The target is a grass (Poaceae) protein containing a POT1/Cdc13 domain, a fold known for binding single-stranded telomeric DNA.

Target sequence: MEEAAAPERKRPRDGDVGPSTAAAAAAASGEAQYVYLPIADALKAPGARVCLFAAVSEIGAAVRSRGTDFTLTLRIVDHSRASAISVTFFADNTALLPCVRSSGDVISLHNVVITMHHGEFFVTYNKRFSSFALFEGKVSTGCIPYQHSMKYHGSKHDSEFLTHLRMWLVYNPPGEYVTAS

The starting design is a helical minibinder of 65 residues: EELSPKERRMLRAFEEFLRLLREQYGDPSDEELEEFFESLPGFFPPPEVPVLRRIFERAKAEIRQ

In silico complex, binder last:
Amino acid sequence: MEEAAAPERKRPRDGDVGPSTAAAAAAASGEAQYVYLPIADALKAPGARVCLFAAVSEIGAAVRSRGTDFTLTLRIVDHSRASAISVTFFADNTALLPCVRSSGDVISLHNVVITMHHGEFFVTYNKRFSSFALFEGKVSTGCIPYQHSMKYHGSKHDSEFLTHLRMWLVYNPPGEYVTAS
Amino acid sequence: EELSPKERRMLRAFEEFLRLLREQYGDPSDEELEEFFESLPGFFPPPEVPVLRRIFERAKAEIRQ
């Protein structure tokens, strides 16, 4: 098993196993604040603050919203669902919005909230308590985000999750899973 | 033996991952590689796991050449 997700006893020890084991280890050490859920599981807990790791399937344009804010909507997908879900960001400076370089890149979201409106789920990002980081989608890239919000804290555990998601993206490119019904 | 386009992409991805690990951290043990693979099925439907196992074993063998 290669690094980005698979630490060795004499090597960096991030993400030895899948998310459920990492969550147990983090809880034992007091690091449980970054327990990542598959999107499908997050949808079972609307209203709760959750953490997601997902591929960006569609990149909306930043547009001026009410007042001085800009808004950006991304469509995100992971292995747990065939359909993507929307996440919307607000900022008074477009440089603070996620500047996704290409579809297929990965976003980590901490402390976001799933909401339902008219029978449709979407992700609410709150600039007061949510944070994000952007990673290239290619397996051969490292685990250092190319952009992150000020409050984002990554951990070495994230490298295993990131590597597994990138592997999933290789096998399931975003264009093959985004369907219109 | 002929791999599908998806399987070929996956083989290359496993090989690149294994090469990155070796270059940055030295050769991983068999136990560490197995731990990586055992956590991977949570991202894939169960019927795909045997295929991924075959590809992963092939990638390991090619990197050790």
């Amino acid at each position: 098993m290669e690094e980005a997700a698979a630490p060795e006893r004499k090597r960096p020890r991030d993400g030895d196993v899948g998310p459920s084991t990492a969550a147990a280890a983090a809880a034992a050490s007091g690091e449980a604040q970054y327990v990542y859920l598959p999107i499908a599981d997050a949808l079972k807990a609307p209203g709760a603050r959750v953490c997601l790791f997902a591929a960006v399937s569609e990149i909306g344009a930043a547009v001026r919203s009410r007042g001085t804010d800009f808004t950006l909507t991304l469509r995100i997908v992971d292995h747990s669902r065939a359909s993507a879900i929307s996440v919307t960001f607000f900022a008074d400076n477009t440089a603070l919005l996620p500047c996704v370089r290409s579809s297929g890149d990965v976003i980590s979201l901490h402390n976001v909230v799933i909401t339902m409106h008219h029978g449709e789920f979407f992700v609410t990002y709150n600039k007061r308590f949510s944070s994000f980081a952007l990673f290239e989608g290619k397996v051969s890239t490292g685990c250092i985000p190319y952009q992150h919000s000020m409050k984002y804290h990554g951990s070495k555990h994230d490298s295993e999750f990131l590597t597994h998601l990138r592997m999933w993206l290789v096998y399931n490119p975003p264009g093959e899973y985004v369907t219109a019904s | 033996e002929e791999l599908s386009p998806k399987e070929r992409r996956m083989l290359r991805a496993f090989e690149e991952f294994l090469r990155l690990l070796r270059e940055q951290y030295g050769d991983p043990s068999d136990e560490e590689l197995e731990e990586f693979f055992e956590s991977l099925p949570g991202f894939f439907p169960p019927p795909e796991v045997p295929v991924l196992r075959r590809i992963f074993e092939r990638a390991k063998a090619e990197i050790r050449q």

The site centres on the target helix from E160 to Y171, whose M167, W168, V170 and Y171 offer a largely nonpolar surface, bordered by loop residues such as H79 and S140. All structures and binding effects described here are computed predictions, not experimental measurements. Each variant is built on and compared with the current lead, initially the starting design.

What does Y25->F do, removing a hydroxyl from a residue in binder helix 1 that has no stable contact with the target?

Result: Predicted affinity is essentially unchanged, and the lead stays. The binder shifts and its F36 gains contact with target M167, but F25 remains unengaged, suggesting that the hydroxyl matters little.

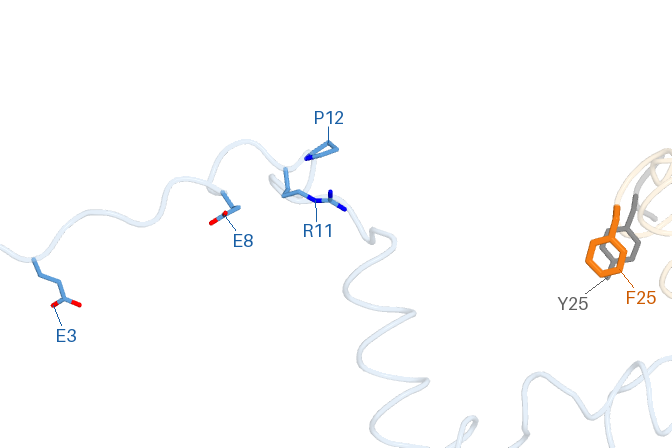
Y25->F with target E3, E8, R11 and P12, showing the old side chain in gray, the new one in orange and target residues in blue. Throughout, dashed lines are the polar contacts of just the one model drawn; the discussion ignores those that don't recur across predictions.

What about E16->Y/F36->T? Binder E16 grazes target S140, while F36 rests against T163 and H164 and makes a backbone hydrogen bond to H164.

Result: Predicted affinity decreases sharply, and the pair is dropped. The binder cannot be placed reliably. Losing the ring of F36 is a plausible cause, though the bulk of Y16 could also contribute.

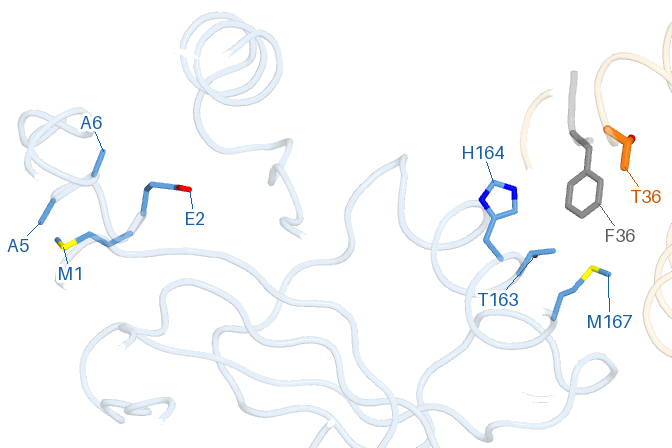
F36->T, with target residues including T163, H164 and M167.

How does M10->R fare, given that binder M10 nestles among target M167, V170 and Y171?

Result: This is expected to be a far weaker binder and is discarded. No dependable binding arrangement emerges, probably because a charged group is costly to bury in this nonpolar patch.

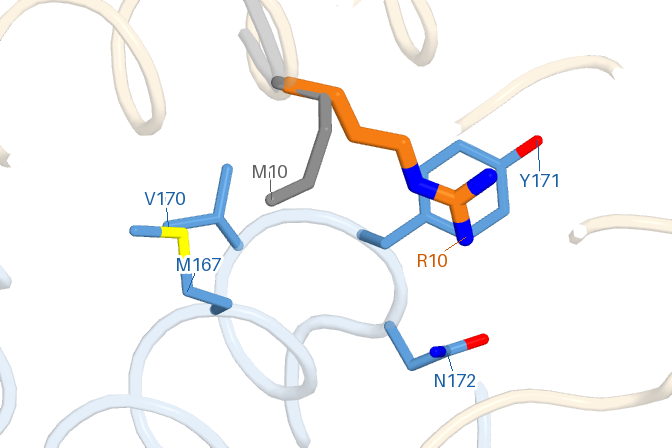
M10->R overlaid on the earlier pose, with target M167, V170, Y171 and N172.

What follows from R9->W/L33->Y? Binder R9 hydrogen-bonds to the backbone of target V170 and forms a salt bridge with E176, while L33 has no persistent contact.

Result: The pair is expected to reduce affinity greatly, so the lead stands. The binder's placement becomes uncertain. Tryptophan cannot reproduce the salt bridge, but Y33 might also disturb the binder's own fold.

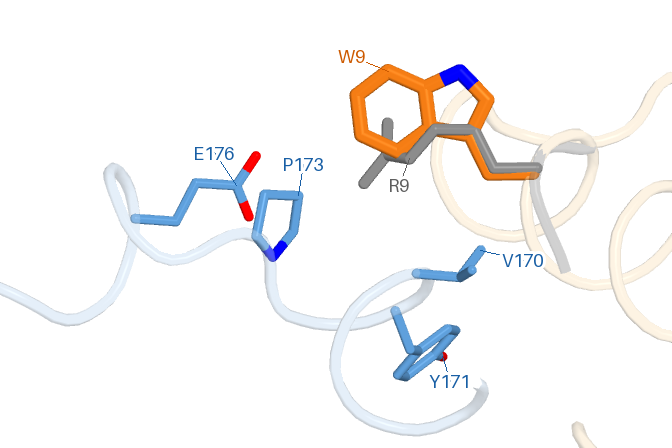
R9->W overlaid on the earlier pose, with target V170, Y171, P173 and E176.

What happens with K6->R/F43->Y? Binder K6 lies against target Y171, and F43 in helix 2 touches H79, F161, H164 and L165.

Result: Predicted affinity increases, and this variant becomes the current lead. R6 keeps the contact with Y171 and adds a hydrogen bond to it. Y43 retains H79 and H164 but trades F161 and L165 for W168. The binder shifts, and its S39 loses a hydrogen bond to target E160. Either the arginine's new bond or the new aromatic pairing could explain the gain.

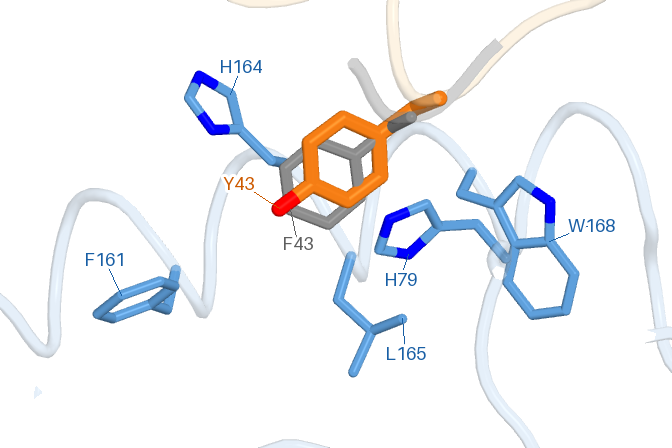
F43->Y with target H79, F161, H164, L165 and W168.

What do two tyrosines bring in M10->Y/L40->Y? Binder M10 meets target M167, V170 and Y171, and L40 meets H164 and M167.

Result: They are expected to hurt badly and are not kept. The modelled complex is unreliable, perhaps because one or both rings crowd spaces that suit slimmer side chains.

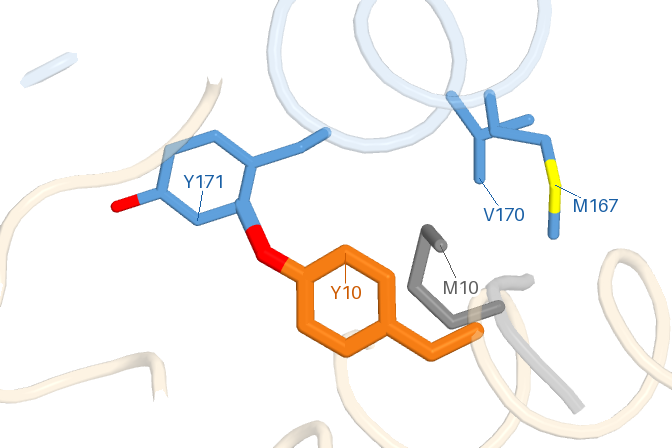
M10->Y with target M167, V170 and Y171.

Where does F17->H/L40->A take the design? Binder F17 covers target T163 and M167, while L40 leans on H164 and M167.

Result: Predicted affinity decreases, leaving the lead in place. H17 keeps both partners, but A40 scarcely reaches H164, so lost leucine packing is a possible cause. The hydrogen bond from binder R6 also moves to the backbone of target Y171.

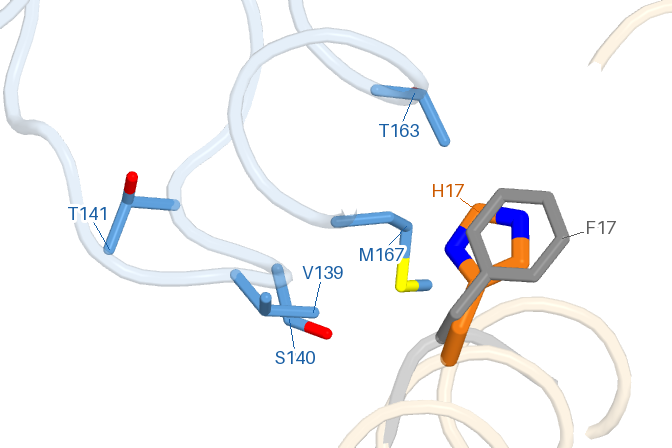
F17->H with target V139, S140, T141, T163 and M167.

And A13->S/F44->W? Binder A13 sits against target M167 and V170, and the loop residue F44 against M167, W168 and Y171.

Result: A much weaker binder is expected, and the variant is set aside. With no trustworthy structure, the cause is open: serine brings polarity to a greasy surface, and tryptophan may be too large.

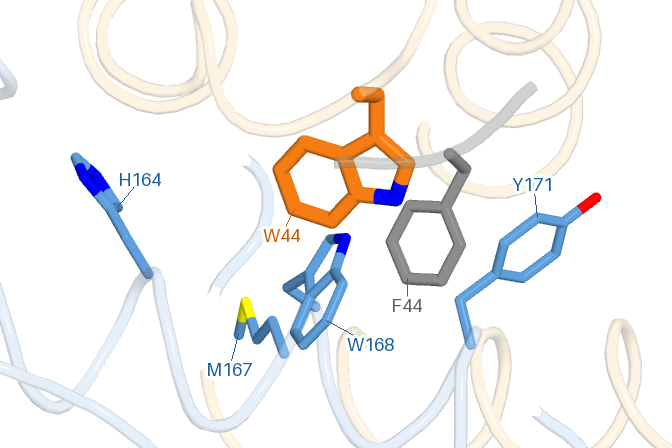
F44->W with target H164, M167, W168 and Y171.

What is the effect of M10->L/Q24->E? Binder M10 spans target M167, V170 and Y171, whereas Q24 has no regular partner.

Result: Predicted affinity decreases steeply, and neither substitution is kept. L10 only brushes those target residues, and binder F44 loses M167. Branched leucine may lack methionine's reach, although this pair cannot exclude an effect of E24.

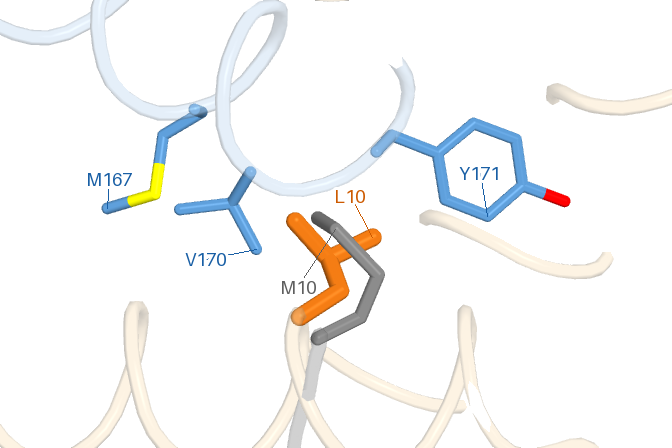
M10->L with target M167, V170 and Y171.

How does the design respond to R9->L/S39->Q? Binder R9 bonds to the target's V170 backbone, touches P173 and pairs with E176, while S39 hydrogen-bonds to H164.

Result: The substitutions are expected to reduce affinity and are dropped. L9 touches V170 and Q39 touches H164, but their polar bonds are gone, which may explain the decline. The binder also shifts, moving its F17 off target M167 and onto S159 and E160.

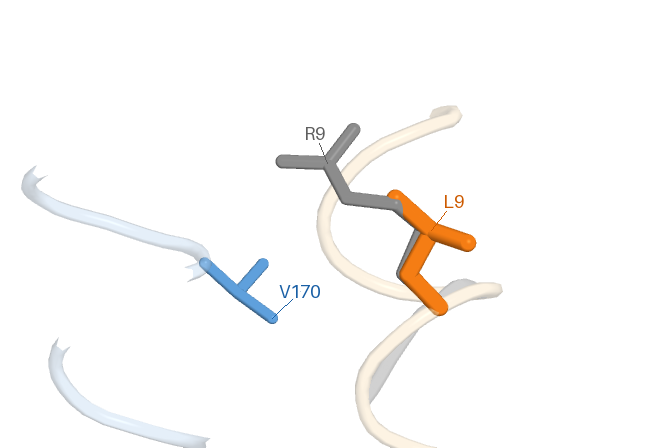
R9->L with target V170, the earlier binder overlaid on the new pose.

What does F14->L change, where the binder's phenylalanine presses on target M167?

Result: It is expected to hurt, so F14 stays. L14 still meets M167, but binder F44 no longer does. The larger ring may help organise the packing around this methionine.

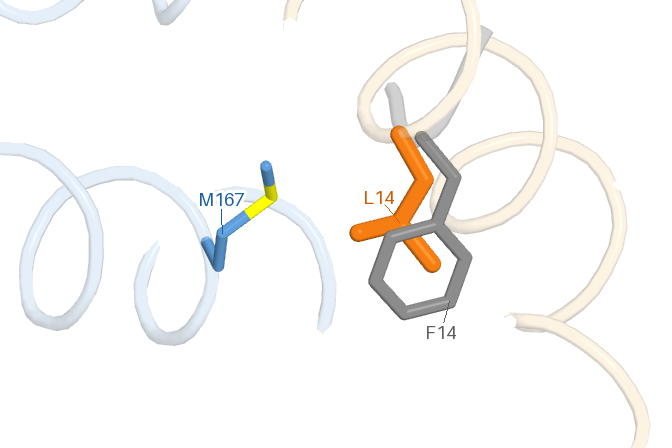
F14->L with target M167.

What comes of F17->H/L20->R? In binder helix 1, F17 contacts target T163 and M167, and L20 contacts S140.

Result: The pair is expected to enhance affinity and becomes the current lead. H17 keeps the same partners, while R20 only skims S140. As the binder shifts, its R6 bonds to the backbone of target Y171, L40 leaves H164 and F44 leaves M167. These contacts do not explain the gain. Still, H17 is tolerated here, hinting that L40->A drove the earlier decline.

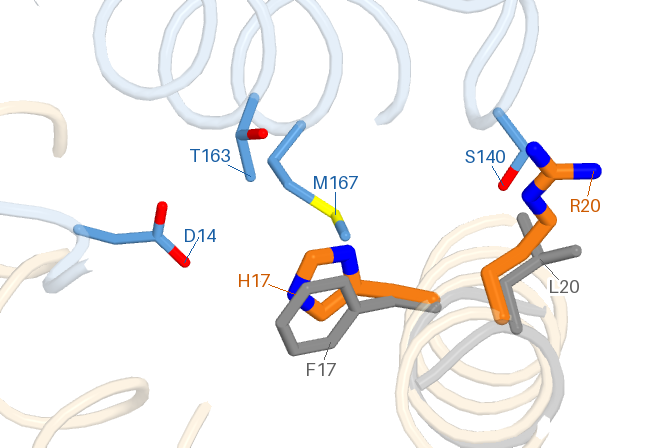
F17->H/L20->R with target D14, S140, T163 and M167, the earlier binder overlaid on the new pose.

How about R6->I/L21->Y? Binder R6 lies along target Y171 and bonds to its backbone, while L21 makes no consistent contact.

Result: Predicted affinity decreases greatly, and the lead is retained. I6 touches V170 and Y171 without a hydrogen bond, binder R9 loses its bond to V170, and Y21 stays unengaged. The missing bonds to the target backbone are a likely cause.

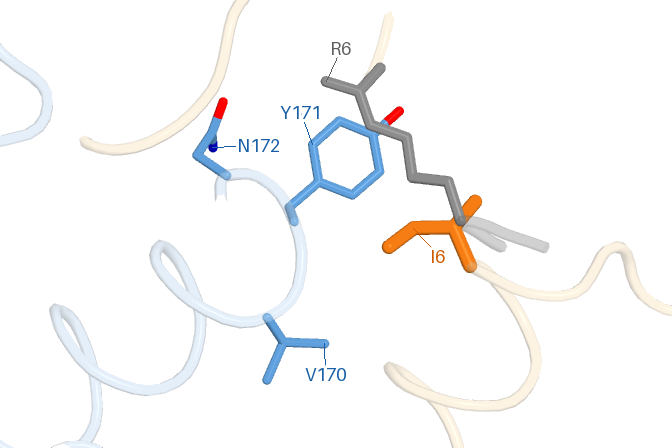
R6->I with target V170, Y171 and N172.

What if the variant is L21->Y/E32->Q, at two binder positions without lasting target contacts?

Result: Predicted affinity holds about level, and the lead is unchanged. Neither new residue engages the target. Since Y21 appears harmless here, R6->I is the likelier source of the preceding loss.

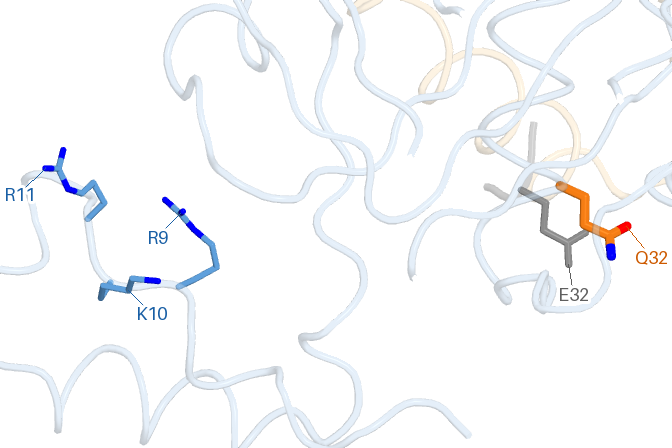
E32->Q with target R9, K10 and R11.

What does E16->D/G42->A do? Binder E16 now rests on target S140, and G42 lightly touches H79.

Result: This is expected to be a weaker binder and is not adopted. D16 makes a backbone hydrogen bond to S140, and A42 remains at the fringe of H79. The shorter aspartate may pack less well or destabilise the helix, but the two effects are not separated.

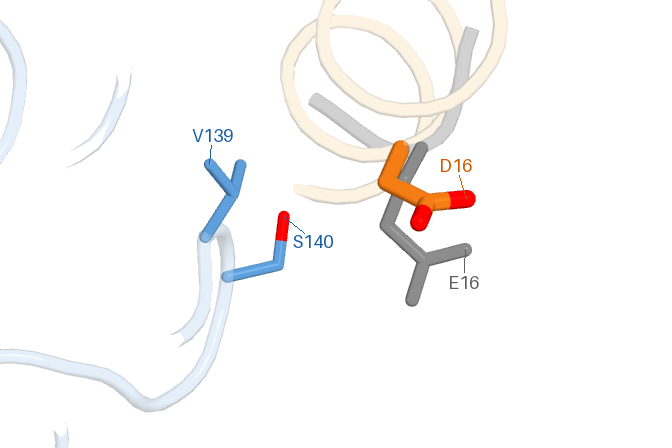
E16->D with target V139 and S140.

What does M10->L do alone, replacing the binder methionine that contacts target M167, V170 and Y171?

Result: It is expected to reduce affinity severely, so M10 stays. The binder shifts, its Y43 gains target L165, and L10 again makes only glancing contact. Leucine alone is enough for a large predicted loss, suggesting that this patch needs length and flexibility as well as hydrophobicity.

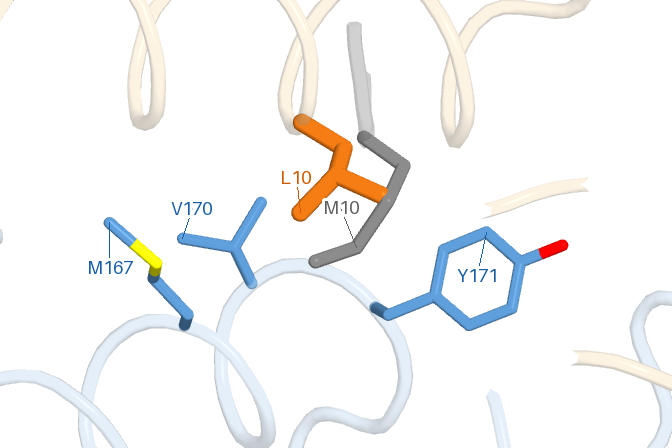
M10->L with target M167, V170 and Y171.

What happens with E48->F, where a glutamate in binder helix 3 lies against target Y171?

Result: Predicted affinity increases, making this the current lead. F48 keeps the Y171 contact and binder P45 joins it, while binder F44 regains target M167 and M10 loses it. An aromatic ring probably suits the tyrosine's surface better than a charged carboxylate does.

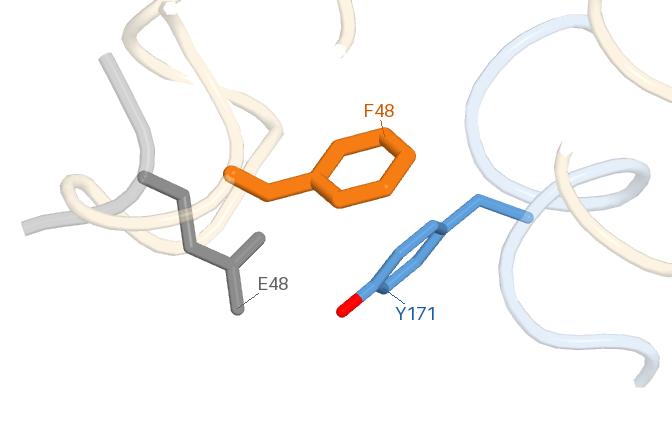
E48->F with target Y171.

The best design overall carries K6->R/F17->H/L20->R/F43->Y/E48->F. Its interface is modelled with confidence, and it is expected to be a far stronger binder than the start.

Final sequence: EELSPRERRMLRAFEEHLRRLREQYGDPSDEELEEFFESLPGYFPPPFVPVLRRIFERAKAEIRQ

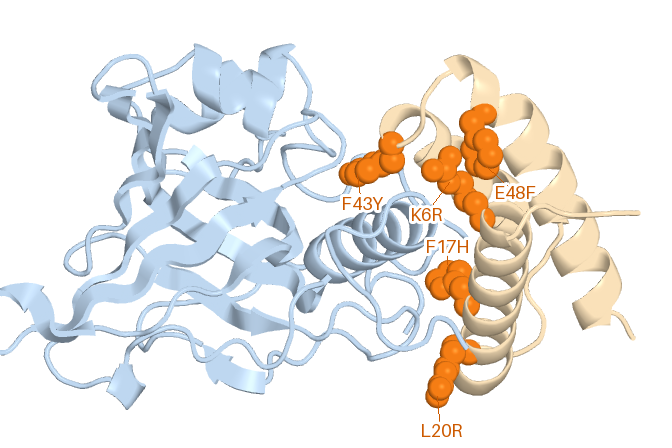
The final complex, with the target pale blue, the binder pale orange and side chains that differ from the start as orange spheres.

The predictions favor a binder that closely covers target M167, W168, V170 and Y171 with nonpolar side chains. The clearest preferences are methionine at binder position 10 and phenylalanine at 14 and 48. Paired substitutions also suggest keeping a small A13, an aliphatic L40, and the rings of F36 and F44.

Around that core, they favor arginines at 6 and 9 that hydrogen-bond to the end of the target helix, S39 and Y43 beside target H164, H17 against T163 and M167, and E16 and R20 near S140, although these were only changed in pairs. They disfavor charge or branching at position 10 and a smaller side chain at 14. More tentatively, they also disfavor bulkier rings at 10, 40 and 44 and hydrophobic replacements for the arginines at 6 and 9.